An isoleucine on the face of a short helix is the landmark of this site on the probable transcription termination protein NusA from a Candidatus Aenigmatarchaeota archaeon. Beside the helix runs an open strand edge.

The target sequence: MTIRLNTEAIRIVALFEQITGVAVKDCITDNDSVYFLVEPKKLGLAIGKGGVTIKTLKKMLGREIKVFEYADTPQGLIKNLIPQAREIKINNDQAEIQVNFKDRAAVIGRGGKNINMVKEFLYRMFKIKDIRLR

The starting minibinder, of 69 residues: VDAEQLLRAAIRLMRNGPVEFEDPPDFGAFAEYADAMQAFLDELERSGSISRDDAELARAFIRFARSQR

Every structure and binding outcome here is computed, not measured. The binder surrounds that isoleucine, target Ile10, with Ala9, Ala10, Leu13, Phe30 and Phe61, while its residues 18 to 22 pair with the backbone of target Ile3 and Leu5. Each variant is compared with the template, meaning the best design so far.

With Leu13Met+Glu22Asn, the binder is predicted to bind more loosely. Leu13, on the binder's first helix, nestles among target Leu5, Ala9, Ile10, Val13 and Asp26; methionine keeps only Leu5 and reaches Cys27. At the end of the binder strand, Asn22 loses the backbone hydrogen bond to target Leu5. Either loss could matter.

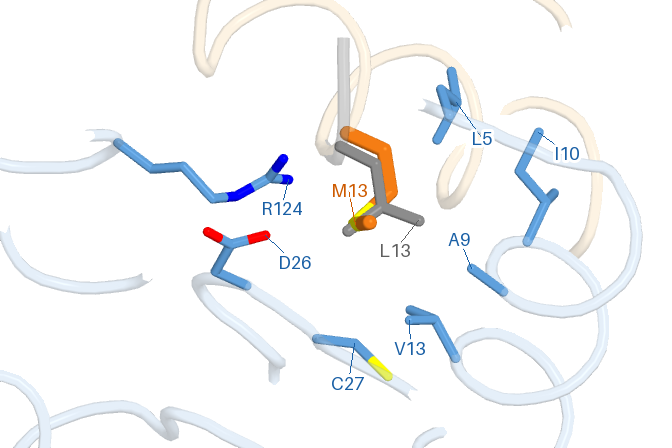
Leu13Met near target Leu5, Ile10 and Val13, with the old side chain gray, the new one orange and the target blue. Each close-up shows one of several predicted models, with close polar atoms joined by dashes; the discussion ignores those that don't recur across predictions.

The Leu13Ala+Ala29Arg variant's modelled grip is far looser. No reliable pose emerges, but alanine presumably leaves much of the leucine's hydrophobic seat empty. Arg29, on the second helix, would also put a positive charge near target Arg11.

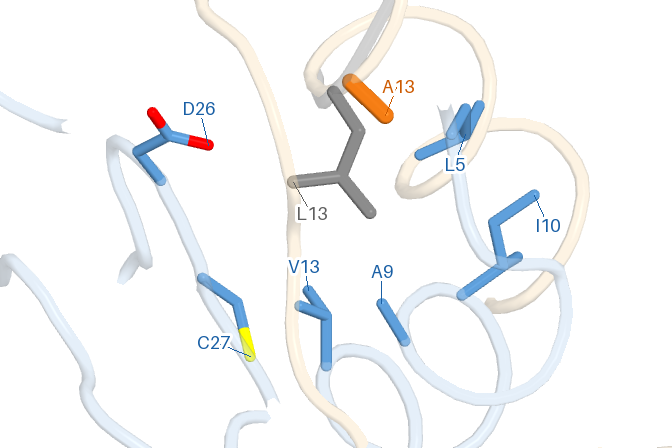
Leu13Ala, overlaid on the template's pose, with target Leu5, Ile10 and Val13.

Grafting Val1Met+Phe21Asn onto the template greatly loosens its predicted grip. Binder Val1 rests on target Ala14 and Leu15, and Phe21 on Leu5 and Thr7. The variant cannot be placed with confidence; I suspect polar asparagine is a poor substitute for the ring covering Leu5.

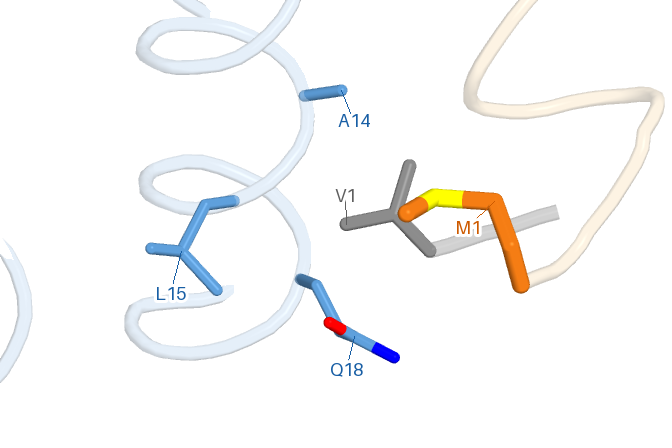
Val1Met, overlaid on the template's pose, beside target Ala14 and Leu15.

Given Pro18Glu+Phe30Met, the binder is expected to bind less strongly, and its pose is uncertain. Pro18 hydrogen-bonds through its backbone to target Ile3, while Phe30, on the second helix, covers target Thr7, Ile10 and Arg11. Both substitutions trade a rigid ring for a flexible chain, which may cost shape complementarity.

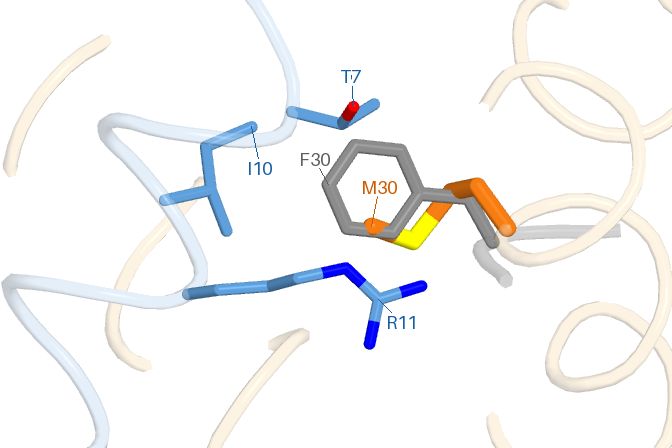
Phe30Met with target Thr7, Ile10 and Arg11.

Consider Ala10Phe+Glu22Asp: computed affinity drops sharply, with no dependable pose. Binder Ala10 lies directly against target Ile10, probably leaving little room for a ring. Asp22 also shortens a side chain that runs along target Arg4, Leu5 and Asn6.

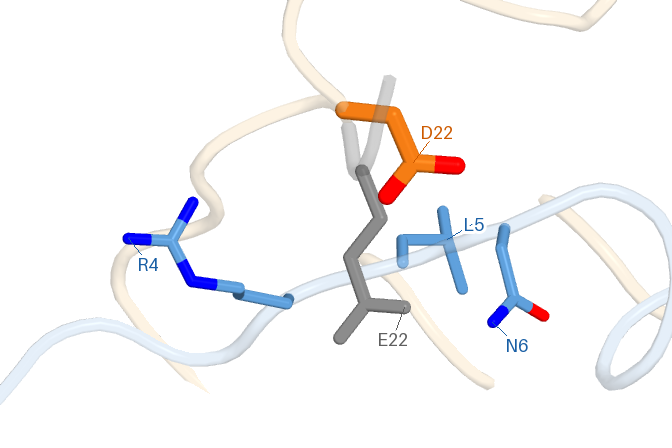
Glu22Asp beside target Arg4, Leu5 and Asn6.

Introducing Ala10Ile+Val19Thr is a large setback for predicted binding. The pose is unresolved, so I can only infer that isoleucine crowds target Ile10, or that threonine's hydroxyl is unwelcome where the binder strand's Val19 meets target Leu5.

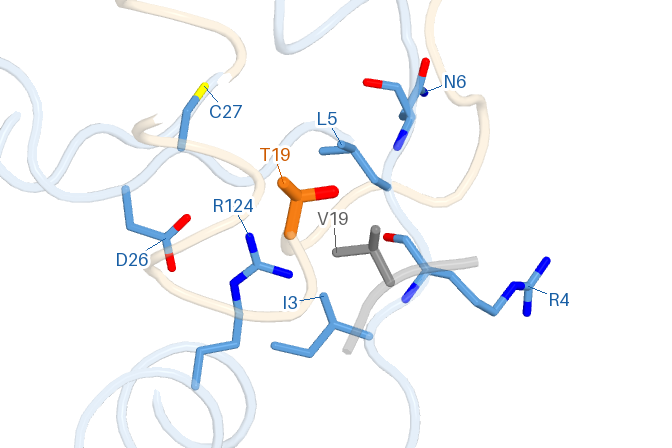
Val19Thr, overlaid on the template's pose, near target Ile3 and Leu5.

With Val1Thr+Glu22Tyr, the binder is predicted to hold the target more loosely. Threonine makes the contact with target Ala14 and Leu15 more polar, and tyrosine removes an acid near target Arg4. Without a trustworthy pose, the cause stays open.

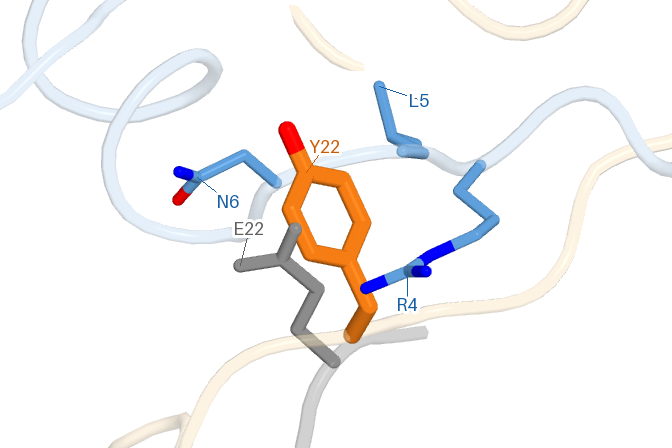
Glu22Tyr beside target Arg4, Leu5 and Asn6.

The Phe30Leu+Phe64Ile variant's computed grip is looser, and its placement doubtful. Both binder rings touch target Thr7, Phe64 from the third helix. Smaller aliphatic side chains may cover the target helix less well, or support the binder's own core less well.

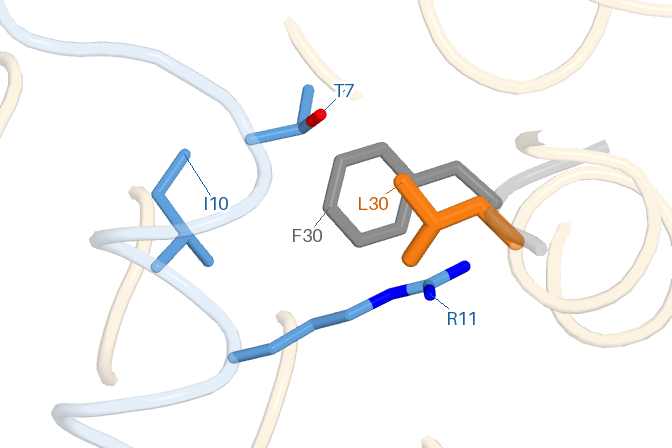
Phe30Leu with target Thr7, Ile10 and Arg11.

Grafting Pro24Asp+Asp26Gly onto the template greatly improves its predicted grip. Pro24, in the loop after the binder strand, makes no lasting contact, whereas Asp24 hydrogen-bonds to both the backbone and side chain of target Thr7. That threonine begins a helix, where free amide groups welcome a carboxylate. Gly26 only grazes the target but may let the binder chain settle, so the credit cannot be divided. Binder Glu22 and Phe27 also gain contacts with target Asn6, though Phe64 leaves Thr7. This variant becomes the template.

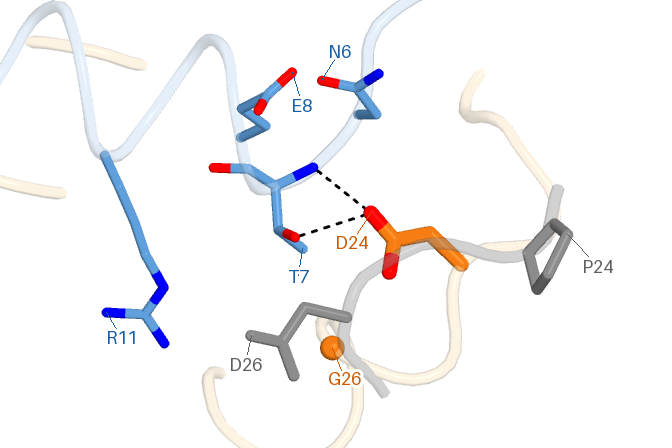
Pro24Asp+Asp26Gly near target Asn6, Thr7, Glu8 and Arg11.

Edited by Glu22Asp+Asp24Asn, the binder is expected to bind far less strongly. Asp22 keeps the backbone pairing and forms a salt bridge with target Arg4, but loses the hydrogen bond to Asn6. Asn24 no longer holds target Thr7, and binder Phe27 slips off Asn6 and Ile10. The helix start seems to prefer a charged acceptor, although the shorter residue 22 may share the blame.

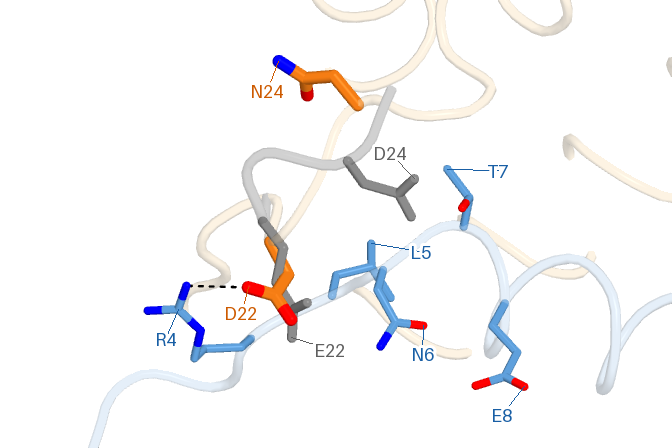
Glu22Asp+Asp24Asn with target Arg4, Asn6 and Thr7.

Take Leu13Tyr+Gly17Met: modelled affinity is lowered. Tyr13 hydrogen-bonds to the backbone of target Ala9 but gives up Ile10. Met17, in the loop before the binder strand, gains target Met1, Ile3, Tyr123 and Arg124, while binder Asn16 loses its hydrogen bond to target Asp26. The added contacts apparently do not repay the disturbed fit.

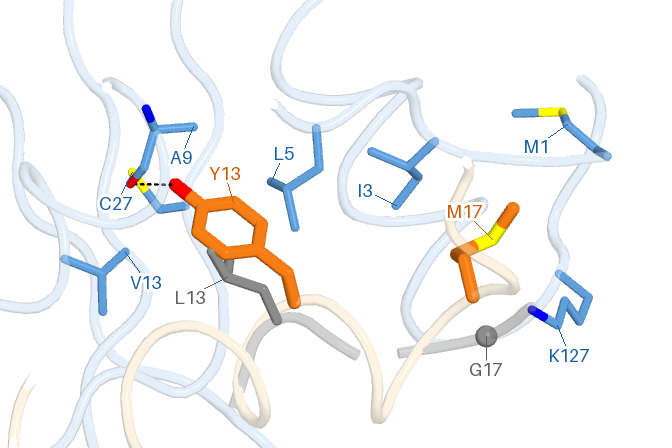
Leu13Tyr+Gly17Met with target Met1, Ile3, Leu5, Ala9 and Val13.

Introduced together, Gly17Ser+Val19Trp are a setback for predicted binding. Ser17 adds a backbone hydrogen bond to target Lys127, and Trp19 rests on target Leu5 as valine does. The contacts do not explain the decline; the binder's loop may need glycine's flexibility.

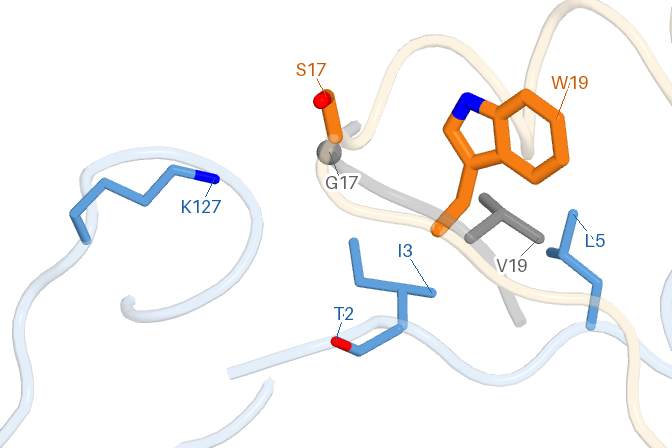
Gly17Ser+Val19Trp with target Ile3, Leu5 and Lys127.

With Ala9Thr+Ala10Leu, the binder is predicted to bind far more loosely. Thr9 gains a hydrogen bond to target Glu17 but leaves Ile10, which Leu10 still touches. Further along the helix, binder Arg12, Leu13 and Asn16 lose target Val24, Ala9 and Met125, respectively. The extra bulk probably wedges the helices apart.

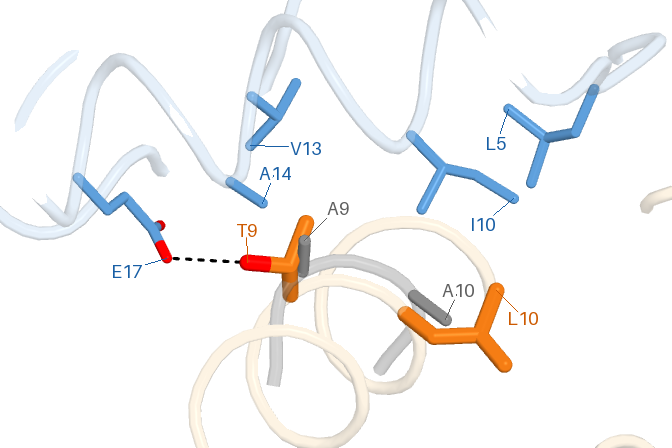
Ala9Thr+Ala10Leu facing target Ile10, Val13, Ala14 and Glu17.

The Phe27Trp+Tyr33Gln variant's computed grip is tighter. Both positions lie on the binder's second helix. Trp27 meets the same target residues as phenylalanine, Asn6, Thr7 and Ile10, and its broader ring plausibly covers them more fully. Residue 33 has no persistent target contact in either form, though it could act through the fold. Both substitutions enter the template.

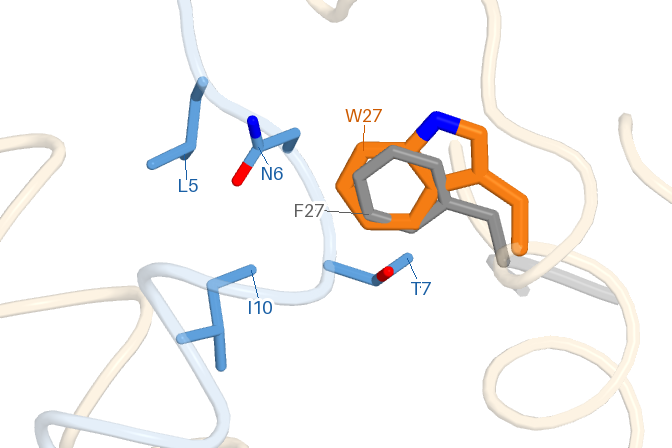
Phe27Trp against target Asn6, Thr7 and Ile10.

Grafting Phe21Leu+Phe30Asp onto the template greatly loosens its predicted grip. Leu21 retains target Leu5, but Asp30 abandons Thr7, Ile10 and Arg11, and binder Glu20 loses its salt bridge to target Arg4. Replacing the ring over Ile10 with a small charged group is the likelier cause.

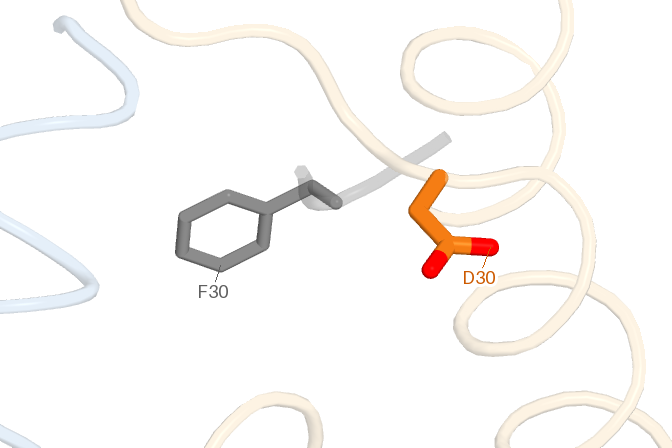
Phe30Asp, with the template overlaid on the variant's pose and no target residue near enough to draw.

Given Val1Pro+Asp24Glu, the binder is expected to bind about as strongly. Pro1 still touches target Ala14, and Glu24 reproduces the hydrogen bonds to target Thr7, suggesting that the carboxylate matters more than its reach. The template stays unchanged.

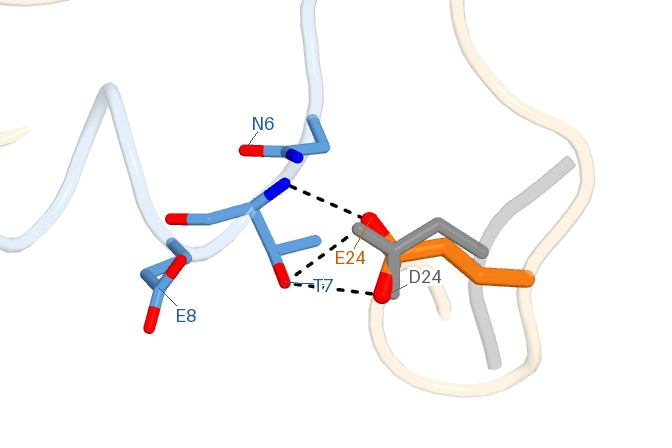
Asp24Glu with target Asn6, Thr7 and Glu8.

Consider Val1Leu+Glu20Arg: modelled affinity hardly moves. Leu1 adds a contact with target Arg11. Arg20 forfeits the salt bridge to target Arg4 but keeps the backbone bonds to Ile3 and Leu5, which seem to be this position's main job. Neither substitution is carried forward.

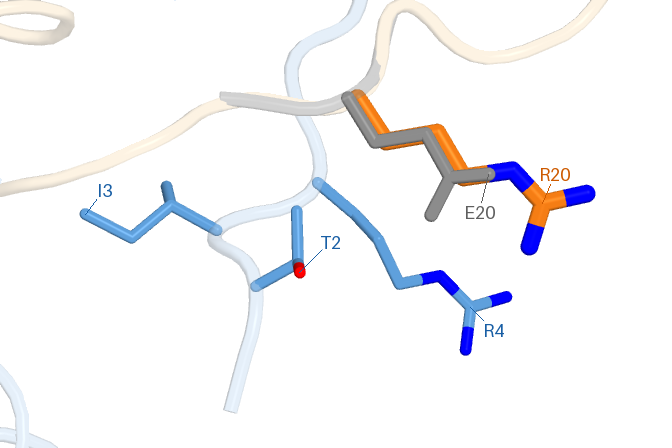
Glu20Arg beside target Thr2, Ile3 and Arg4.

The best design overall carries Pro24Asp+Asp26Gly+Phe27Trp+Tyr33Gln, and is predicted to bind far better than the start, with a confidently modelled interface.

Its sequence: VDAEQLLRAAIRLMRNGPVEFEDDPGWGAFAEQADAMQAFLDELERSGSISRDDAELARAFIRFARSQR

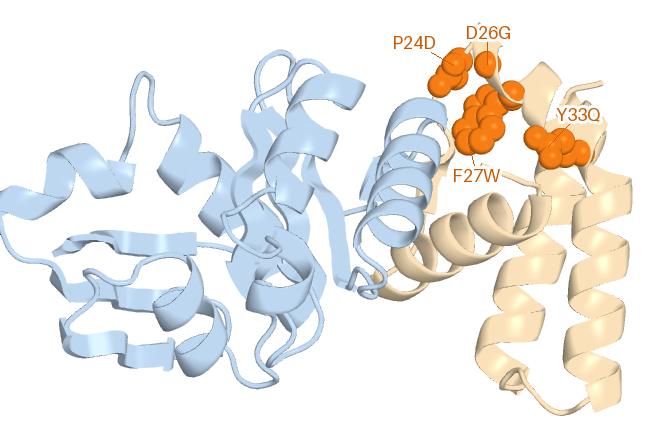
The whole complex, target pale blue and binder pale orange, with side chains that differ from the start as orange spheres.

The predictions favor a binder that encloses target Ile10 and pairs a strand with target Ile3 and Leu5. On the binder, that means small alanines at 9 and 10, leucine at 13, hydrophobic residues at 19 and 21, and aromatic rings at 27 and 30, preferably tryptophan at 27. They also favor a carboxylate at 24 for target Thr7, glutamate at 22 for target Arg4 and Asn6, and glycine at 17 and 26. Binder Arg12 and Asn16 supply polar partners for target Glu17 and Asp26, while positions 1 and 20 appear tolerant. Since substitutions come in pairs, these single-position preferences are inferences. The changes to avoid are added bulk between the facing helices, polar groups in the hydrophobic patch, and new peripheral contacts bought at the expense of the fit around target Ile10.